# Changing an antibody Fv against a bacterial CSD domain-containing protein

The target, a bacterial CSD domain-containing protein: MAKSKGTVKFFNSQKGFGFITPDSGGKELFVHVNSLEGGTVSLSEGQKVEYDEEEGRKGPEAKNVQGL

The starting Fv, with heavy chain (HC) and light chain (LC) each numbered sequentially: VH: QVQLVQSGAEVKKPGASVKVSCKASGYTFTDYIMNWMRQAPGQGLEWMGWILVAYDLTTYADKFQGRVTFTLDTSISTAYMELSRLRSDDTAVYYCARHDQRSFFHGPIDIWGQGTLVTVSS VL: DVVMTQSPLSLPVTLGQPASISCRSSQSLLNDNGVELLHWYLQKPGQSPQLLIYEASKRASGVPDRFSGSGSGTDFTLKISRVEAEDVGVYYCMQTVRPTRTFGQGTKLEIK

Modelled complex:
């Protein structure tokens, strides 16, 4: 499946989590720092990203997240 | 019936810590974000931060960063707020209050606990 | 932080008459989905706050229809069409456009 695109809504670098607003609309997606590509340890609010959407244990999540 | 029931009033000396409990019932604890607010006597409401219950992840308001800790015991559907190095201007009623995590932080706070008076005096 | 400014801060009202409370924000409360992220609370004497109006104009469950909310962007109004004795208390607006919640200063409604 082609990667989805979105914008970082919020990211707490000290706790290693954030949320992404999908370009397609719908629910905000949880992102854990362990799901960032290329050794990236943080994201910035407003940053454009691409990612794979997966259904996680607690709801939809963004995986394999990288900056555009 | 949805309820948030908080622990009883506390009297503390400056420099001490206080831990307030907030027991949830009548809903799925992990579907909601727990907020903490306080209200000094005769003053307005001040947000202290929140915890994403499902993820055990915290966000603290800048003013309280370094002095406040939010924790959970999900086995008893209870949230805790601990405030350290208390000062007299920390005297306030402390509230827990929930909002639905599906809107992430955009949702309105819909249910509040009854409040816990914490008095800090020498 | 988003600054929320209420007026008036004190609102004495004759029983049975209308009341109006203004809330202004330092930045737009409109989100990307067209939702106004402004909410109103009533704190009755000796009680915790209760949700009255969410998303600018939607009444919370159990709230009488004499309460209505309106506004957009940075300017919002709460109206009570006929004030009753049970409406006494402090009214707060609160925004959720940012993760940090901020409240207005409160408007104390009293029966004169």
């Amino acid at each position: 499946m082609a990667k989805s695109k979105g914008t970082v809504k919020f990211f707490n670098s000290q706790k290693g989590f954030g949320f992404i607003t999908p370009d397609s609309g719908g629910k905000e997606l949880f992102v854990h720092v362990n799901s960032l590509e290329g050794g990236t340890v943080s994201l910035s609010e407003g940053q454009k990203v691409e990612y794979d959407e997966e259904e996680g244990r607690k709801g939809p999540e963004a995986k394999n997240v990288q900056g555009l | 019936q949805v309820q948030l029931v908080q622990s009883g009033a506390e009297v503390k000396k400056p420099g001490a810590s206080v831990k307030v409990s907030c027991k949830a019932s009548g809903y799925t604890f992990t579907d909601y974000i727990m907020n903490w607010m306080r209200q000094a006597p005769g003053q307005g409401l001040e947000w202290m931060g929140w915890i994403l219950v499902a993820y055990d992840l915290t966000t603290y308001a800048d003013k309280f960063q370094g002095r406040v800790t939010f924790t959970l015991d999900t086995s008893i559907s209870t949230a805790y707020m601990e405030l350290s190095r208390l000062r007299s201007d920390d005297t306030a009623v402390y509230y827990c209050a929930r909002h639905d995590q599906r809107s992430f932080f955009h949702g309105p706070i819909d249910i509040w606990g009854q409040g816990t008076l914490v008095t800090v005096s020498s | 932080d988003v600054v929320m400014t209420q007026s008036p801060l004190s609102l004495p009202v004759t029983l049975g008459q209308p009341a109006s409370i203004s809330c202004r924000s330092s930045q737009s409360l409109l989100n990307d989905n067209g939702v106004e992220l402004l909410h109103w609370y009533l704190q009755k004497p000796g009680q915790s706050p209760q949700l009255l109006i969410y998303e600018a104009s939607k009444r919370a469950s159990g709230v009488p229809d004499r309460f209505s909310g309106s506004g957009s962007g940075t300017d919002f109004t709460l109206k009570i069409s006929r004030v009753e004795a049970e409406d006494v208390g402090v009214y707060y607006c609160m925004q959720t456009v940012r993760p940090t919640r901020t409240f207005g200063q409160g408007t104390k409604l009293e029966i004169k």

Every structure and binding effect here was a computed estimate rather than a measurement.

## Candidate 1: HC T58I + F105H

The thing to know about HC T58I + F105H is that it weakened the predicted interaction. In the starting template, HC Thr58 hydrogen-bonded to target Lys15 and, through backbone, Asn12, while HC Phe105 rested against target Lys9 and Phe10. The candidate could not be placed reliably, but losing a hydroxyl and making the ring more polar may both have hurt.

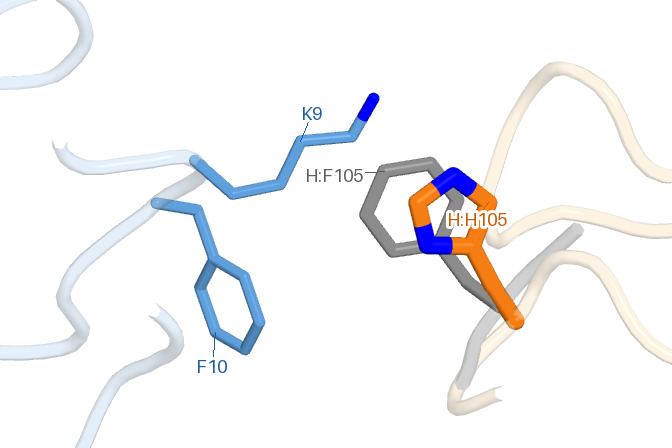
HC F105H beside target Lys9 and Phe10, with the old side chain gray, the new one orange and target residues blue. Each close-up shows one of several predicted models, with close polar atoms joined by dashes; the text counts only contacts that most of the models share.

## Candidate 2: HC A54S + F105Y + LC R98N

Given HC A54S + F105Y + LC R98N, binding was expected to diminish. HC Ala54 had touched target Lys58, and LC Arg98 had formed a salt bridge with target Glu45. No dependable complex emerged. Neutral asparagine cannot preserve that charge pair, and tyrosine's hydroxyl may have fitted poorly beside target Lys9 and Phe10.

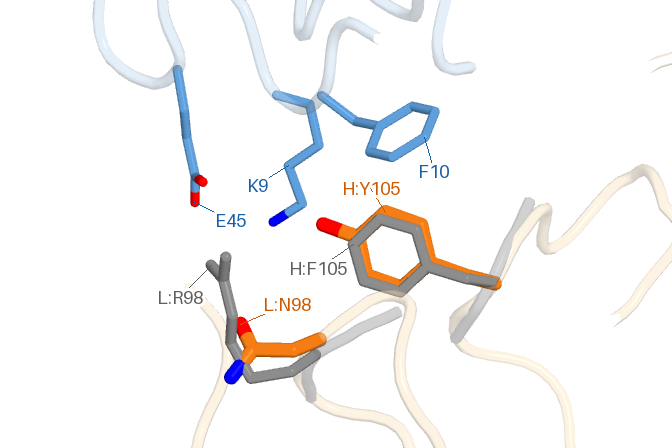
HC F105Y and LC R98N, overlaid on the template's pose, with target Lys9, Phe10 and Glu45.

## Candidate 3: HC L52K + T58Q

The HC L52K + T58Q candidate was one to drop, predicted to bind worse. HC Leu52 had lain against target Phe19, and HC Thr58 had bonded to target Asn12 and Lys15. The new geometry was uncertain, though burying lysine's charge against an aromatic surface was a plausible cost.

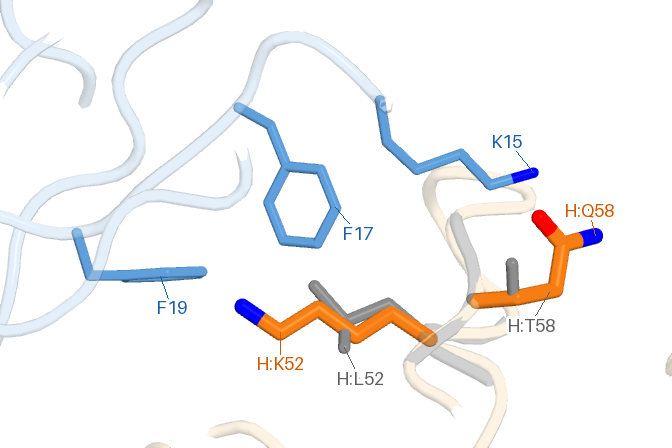
HC L52K and T58Q, overlaid on the template's pose, with target Lys15, Phe17 and Phe19.

## Candidate 4: HC T58Q + H106S + LC P99V

For this binder, HC T58Q + H106S + LC P99V helped predicted binding, and the candidate became the template. HC His106 had only grazed target Lys9, whereas the small Ser106 hydrogen-bonded to target Glu28. HC Gln58 replaced threonine's bonds with a backbone hydrogen bond to target Lys15, and LC Val99 kept proline's contact with target Phe10.

The Fv also shifted. HC Asp31, Tyr55 and Ser103 gained hydrogen bonds to target Lys27, Glu61 and Glu28, respectively, while HC Ala54 lost its hold on target Lys58. Pairing hydroxyls with the target's carboxylates may have driven the gain, but no single change could be credited.

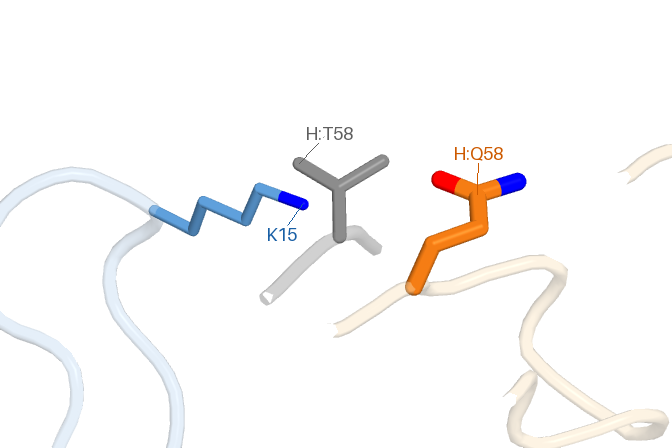
HC T58Q beside target Lys15.

## Candidate 5: HC L52N + Q58H + F104T

Computed against the new template, HC L52N + Q58H + F104T was strongly negative for binding. HC Leu52 had covered target Phe19 and Phe30, HC Gln58 had bonded to target Lys15, and HC Phe104 had spanned target Phe19, Lys27 and Glu28. No trustworthy pose resulted, perhaps because both nonpolar side chains beside target Phe19 turned polar together.

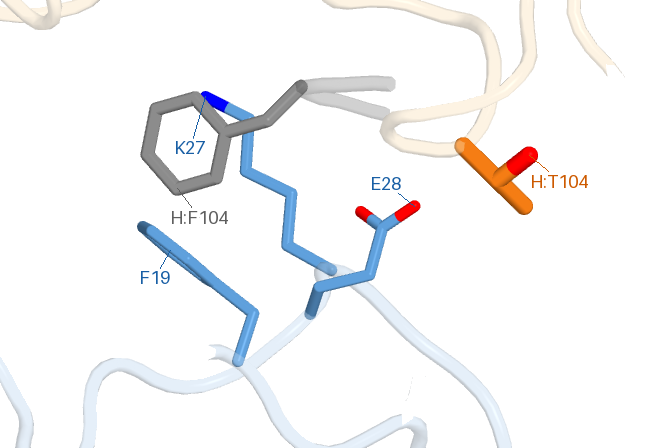
HC F104T, overlaid on the template's pose, with target Phe19, Lys27 and Glu28.

## Candidate 6: HC R102D + S103H

Basically, HC R102D + S103H pushed predicted binding downward. HC Asp102, like the arginine before it, only brushed target Lys27, so reversing the charge earned no salt bridge. The bulkier HC His103 lost serine's hydrogen bond to target Glu28. Elsewhere, HC Ala54 regained target Lys58, but HC Asp31 lost its bond to target Lys27 and HC Trp50 left target Phe10 and Phe17.

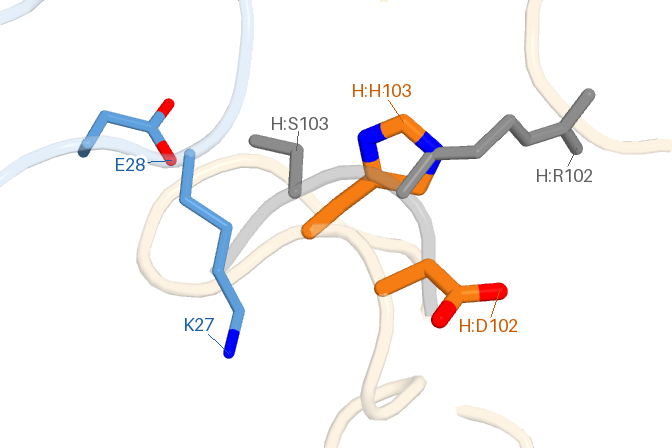
HC R102D and S103H beside target Lys27 and Glu28.

## Candidate 7: HC L52M + L57I + S103T

The main point about HC L52M + L57I + S103T is that it greatly weakened the modelled interaction. The two HC leucines had together covered target Phe17, Phe19 and Phe30, and HC Ser103 had bonded to target Glu28. These conservative changes left the placement unresolved, suggesting that side-chain length and branching mattered as well as polarity.

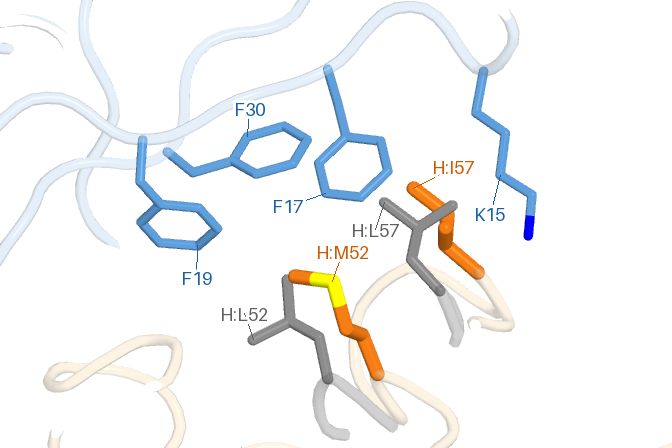
HC L52M and L57I with target Lys15, Phe17, Phe19 and Phe30.

## Candidate 8: HC L52H + L57Y + R102T

With HC L52H + L57Y + R102T, expected binding was much diminished. HC Arg102 had scarcely reached target Lys27, so suspicion fell on replacing the leucines over target Phe17, Phe19 and Phe30. Rigid, more polar rings may not have fitted there, although no reliable structure was available to show it.

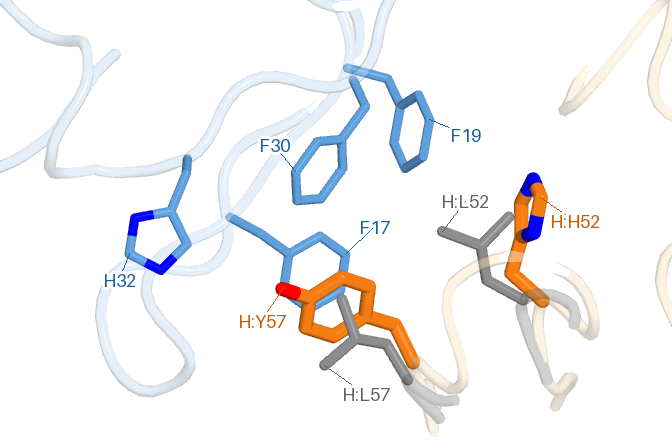
HC L57Y and L52H with target Phe17, Phe19, Phe30 and His32.

## Candidate 9: HC L52I + Y55V

The HC L52I + Y55V candidate was a discard, predicted to bind far worse. HC Tyr55 had leaned on target Phe30 and Lys58 and hydrogen-bonded to target Glu61. Valine has neither that reach nor a hydroxyl, and isoleucine's branching may have disturbed the fit at target Phe19 and Phe30. The new contacts could not be established.

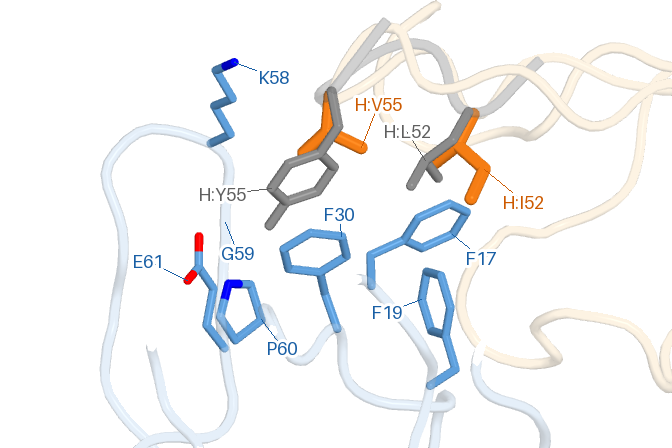
HC Y55V and L52I, overlaid on the template's pose, with target residues including Phe19, Phe30, Lys58 and Glu61.

## Candidate 10: HC W50M + R102G + LC D32L

In this Fv, HC W50M + R102G + LC D32L hindered predicted binding. HC Met50 did not maintain tryptophan's contacts with target Phe10 and Phe17. HC Gly102 gained a backbone hydrogen bond to target Lys27, LC Leu32 settled against target Thr7, and HC Ala54 re-engaged target Lys58. However, HC Asp31, Gln58 and Ser103 lost hydrogen bonds, and the losses apparently outweighed the gains.

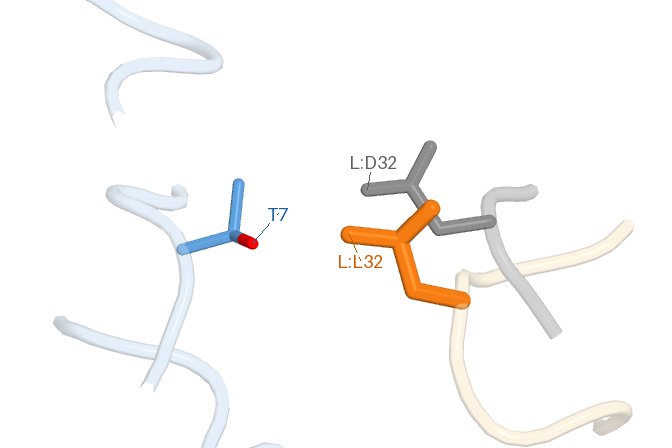
LC D32L beside target Thr7.

## Candidate 11: HC F105N + LC R98K

Compared with the template, HC F105N + LC R98K was computed to be sharply negative for binding. HC Phe105 had nestled among target Lys9, Phe10, Phe19 and Glu28, a space that small, polar asparagine probably could not fill. LC Lys98 kept the positive charge, but without a credible pose the fate of the salt bridge to target Glu45 was unknown.

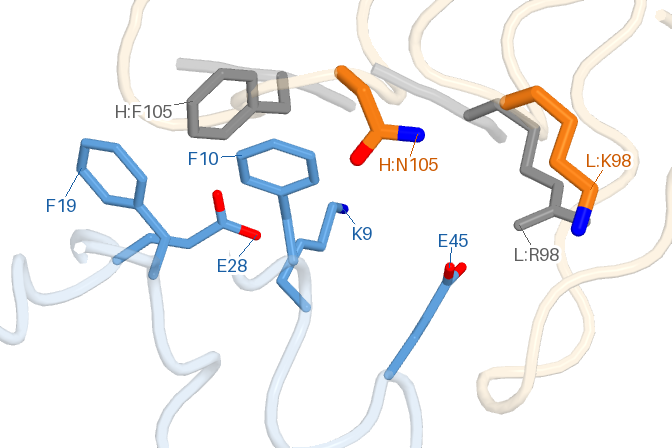
HC F105N and LC R98K with target Lys9, Phe10, Phe19, Glu28 and Glu45.

## Candidate 12: HC L52F + T59W + F105H

Put simply, HC L52F + T59W + F105H drove predicted binding far down. HC Thr59 had made no lasting target contact, whereas HC Leu52 and Phe105 both sat on the target's aromatic patch. The candidate found no convincing placement. Larger rings at HC 52 and 59 may have crowded the interface, while histidine again offered less nonpolar surface at HC 105.

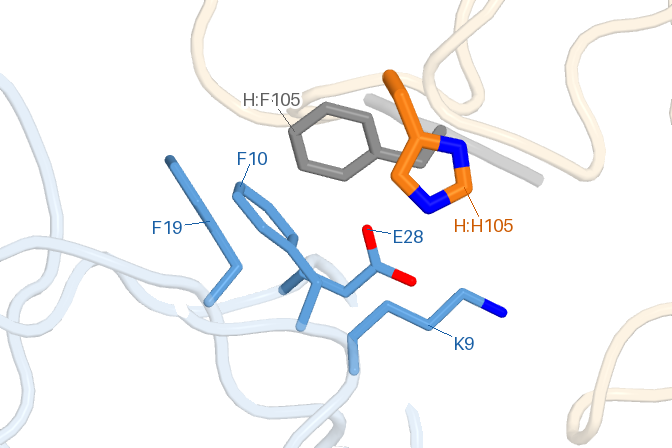
HC F105H with target Lys9, Phe10, Phe19 and Glu28.

## Candidate 13: HC W50I + R102E + LC T96E

The thing to note about HC W50I + R102E + LC T96E is that it left the predicted interaction about the same, so the template stayed. HC Ile50 gave up tryptophan's contacts with target Phe10 and Phe17, HC Glu102 still only skimmed target Lys27, and LC Glu96 turned a faint contact with target Lys9 into a backbone hydrogen bond.

Elsewhere, HC Leu52 reached target Phe17, and hydrogen bonds formed to target Asn12 and Lys15 as others to Lys27 and Glu28 disappeared. The trade seemed even, suggesting that HC Trp50 was replaceable.

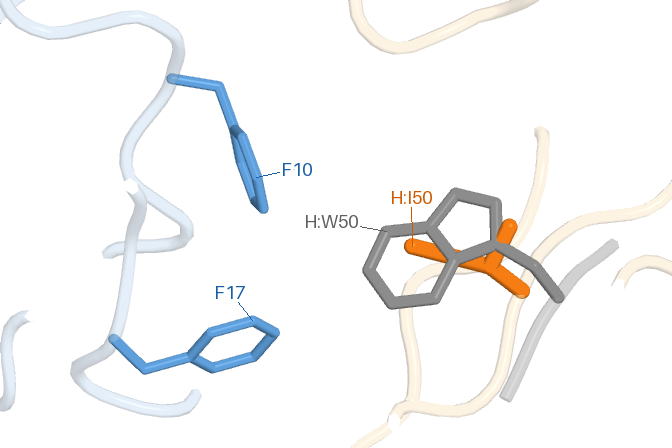
HC W50I with target Phe10 and Phe17.

## Candidate 14: HC A54S + S103N + F104P

Given HC A54S + S103N + F104P, binding was expected to improve greatly, and this became the template. HC Ser54 pressed against target Lys58, which alanine had only grazed. HC Asn103 exchanged serine's bond to target Glu28 for contact with target Lys27, and HC Pro104 kept only target Phe19 among phenylalanine's partners.

As the Fv repositioned, HC Trp50 moved from target Phe10 and Phe17 to Phe19, HC Leu52 added target Phe17, and HC Gln58 bonded to target Asn12, though HC Asp31 released target Lys27. These contacts did not explain so large a gain. Proline may have stiffened the loop favorably, but it was never tested alone.

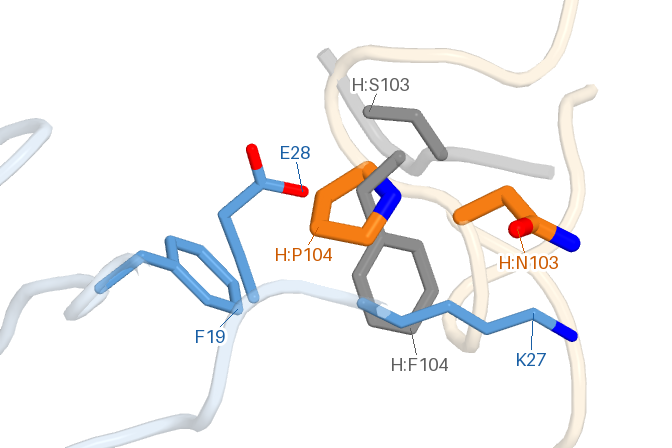
HC F104P and S103N with target Phe19, Lys27 and Glu28.

## Candidate 15: HC D31S + N103G + P104T

For this template, HC D31S + N103G + P104T severely hindered modelled binding. HC Asp31 had no stable target partner, but HC Asn103 and Pro104 had met target Lys27 and Phe19, respectively. The pose became uncertain, possibly because adding glycine while removing proline loosened the loop.

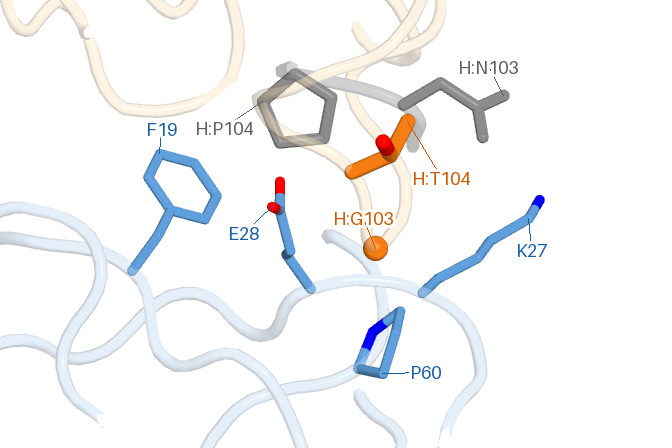
HC P104T and N103G with target Phe19, Lys27, Glu28 and Pro60.

## Candidate 16: HC N103Y + LC D32T

In short, HC N103Y + LC D32T pushed predicted binding upward, and both changes were kept. HC Tyr103 extended asparagine's contact with target Lys27 to Gly26, plausibly because a broad ring suits the exposed backbone at a glycine. LC Thr32 met target Thr7, whereas aspartate had lain against target Thr21.

HC Ser54 gained a hydrogen bond to the backbone of target Lys58, while HC Gln58 and Thr59 lost theirs to target Asn12. HC Arg102 gave up a salt bridge with target Glu55 and settled against target Lys27 despite their like charges. Neither change was isolated.

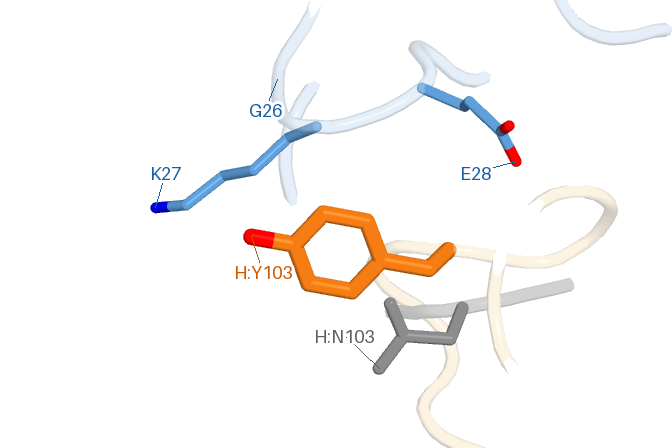
HC N103Y with target Gly26, Lys27 and Glu28.

## The resulting design

Candidate 16 was the best overall, predicted to bind far better than the start and with a confidently modelled interface. It carried HC A54S + T58Q + S103Y + F104P + H106S and LC D32T + P99V.

Its sequence: VH: QVQLVQSGAEVKKPGASVKVSCKASGYTFTDYIMNWMRQAPGQGLEWMGWILVSYDLQTYADKFQGRVTFTLDTSISTAYMELSRLRSDDTAVYYCARHDQRYPFSGPIDIWGQGTLVTVSS VL: DVVMTQSPLSLPVTLGQPASISCRSSQSLLNTNGVELLHWYLQKPGQSPQLLIYEASKRASGVPDRFSGSGSGTDFTLKISRVEAEDVGVYYCMQTVRVTRTFGQGTKLEIK

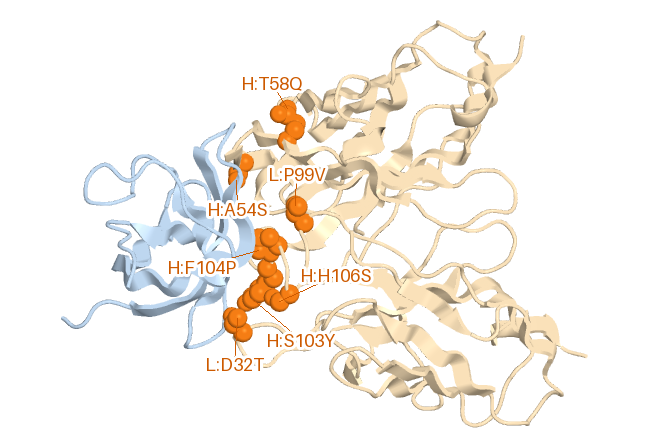
The whole final complex, with the target pale blue, the binder pale orange and side chains that differ from the start as orange spheres.

## What this target wants from a binder

The predictions favored closely fitting nonpolar side chains over target Phe10, Phe17, Phe19 and Phe30: leucines at HC 52 and 57, proline at HC 104, phenylalanine at HC 105 and valine at LC 99. Around that patch they favored tyrosines at HC 55, reaching target Phe30, Lys58 and Glu61, and HC 103, covering target Gly26 and Lys27. Polar partners completed the rim, with HC Ser54, Gln58 and Ser106 bonding to target Lys58, Lys15 and Glu28, respectively, and LC Arg98 pairing with target Glu45.

Because changes always came in groups, lessons about single positions remained inferences. Still, the predictions disfavored every candidate that replaced HC Leu52, Tyr55, Leu57, Phe105 or LC Arg98, or put threonine at HC 104. They argued most consistently against adding charge, polarity or a different shape where HC Leu52 and Phe105 met the target's aromatic face.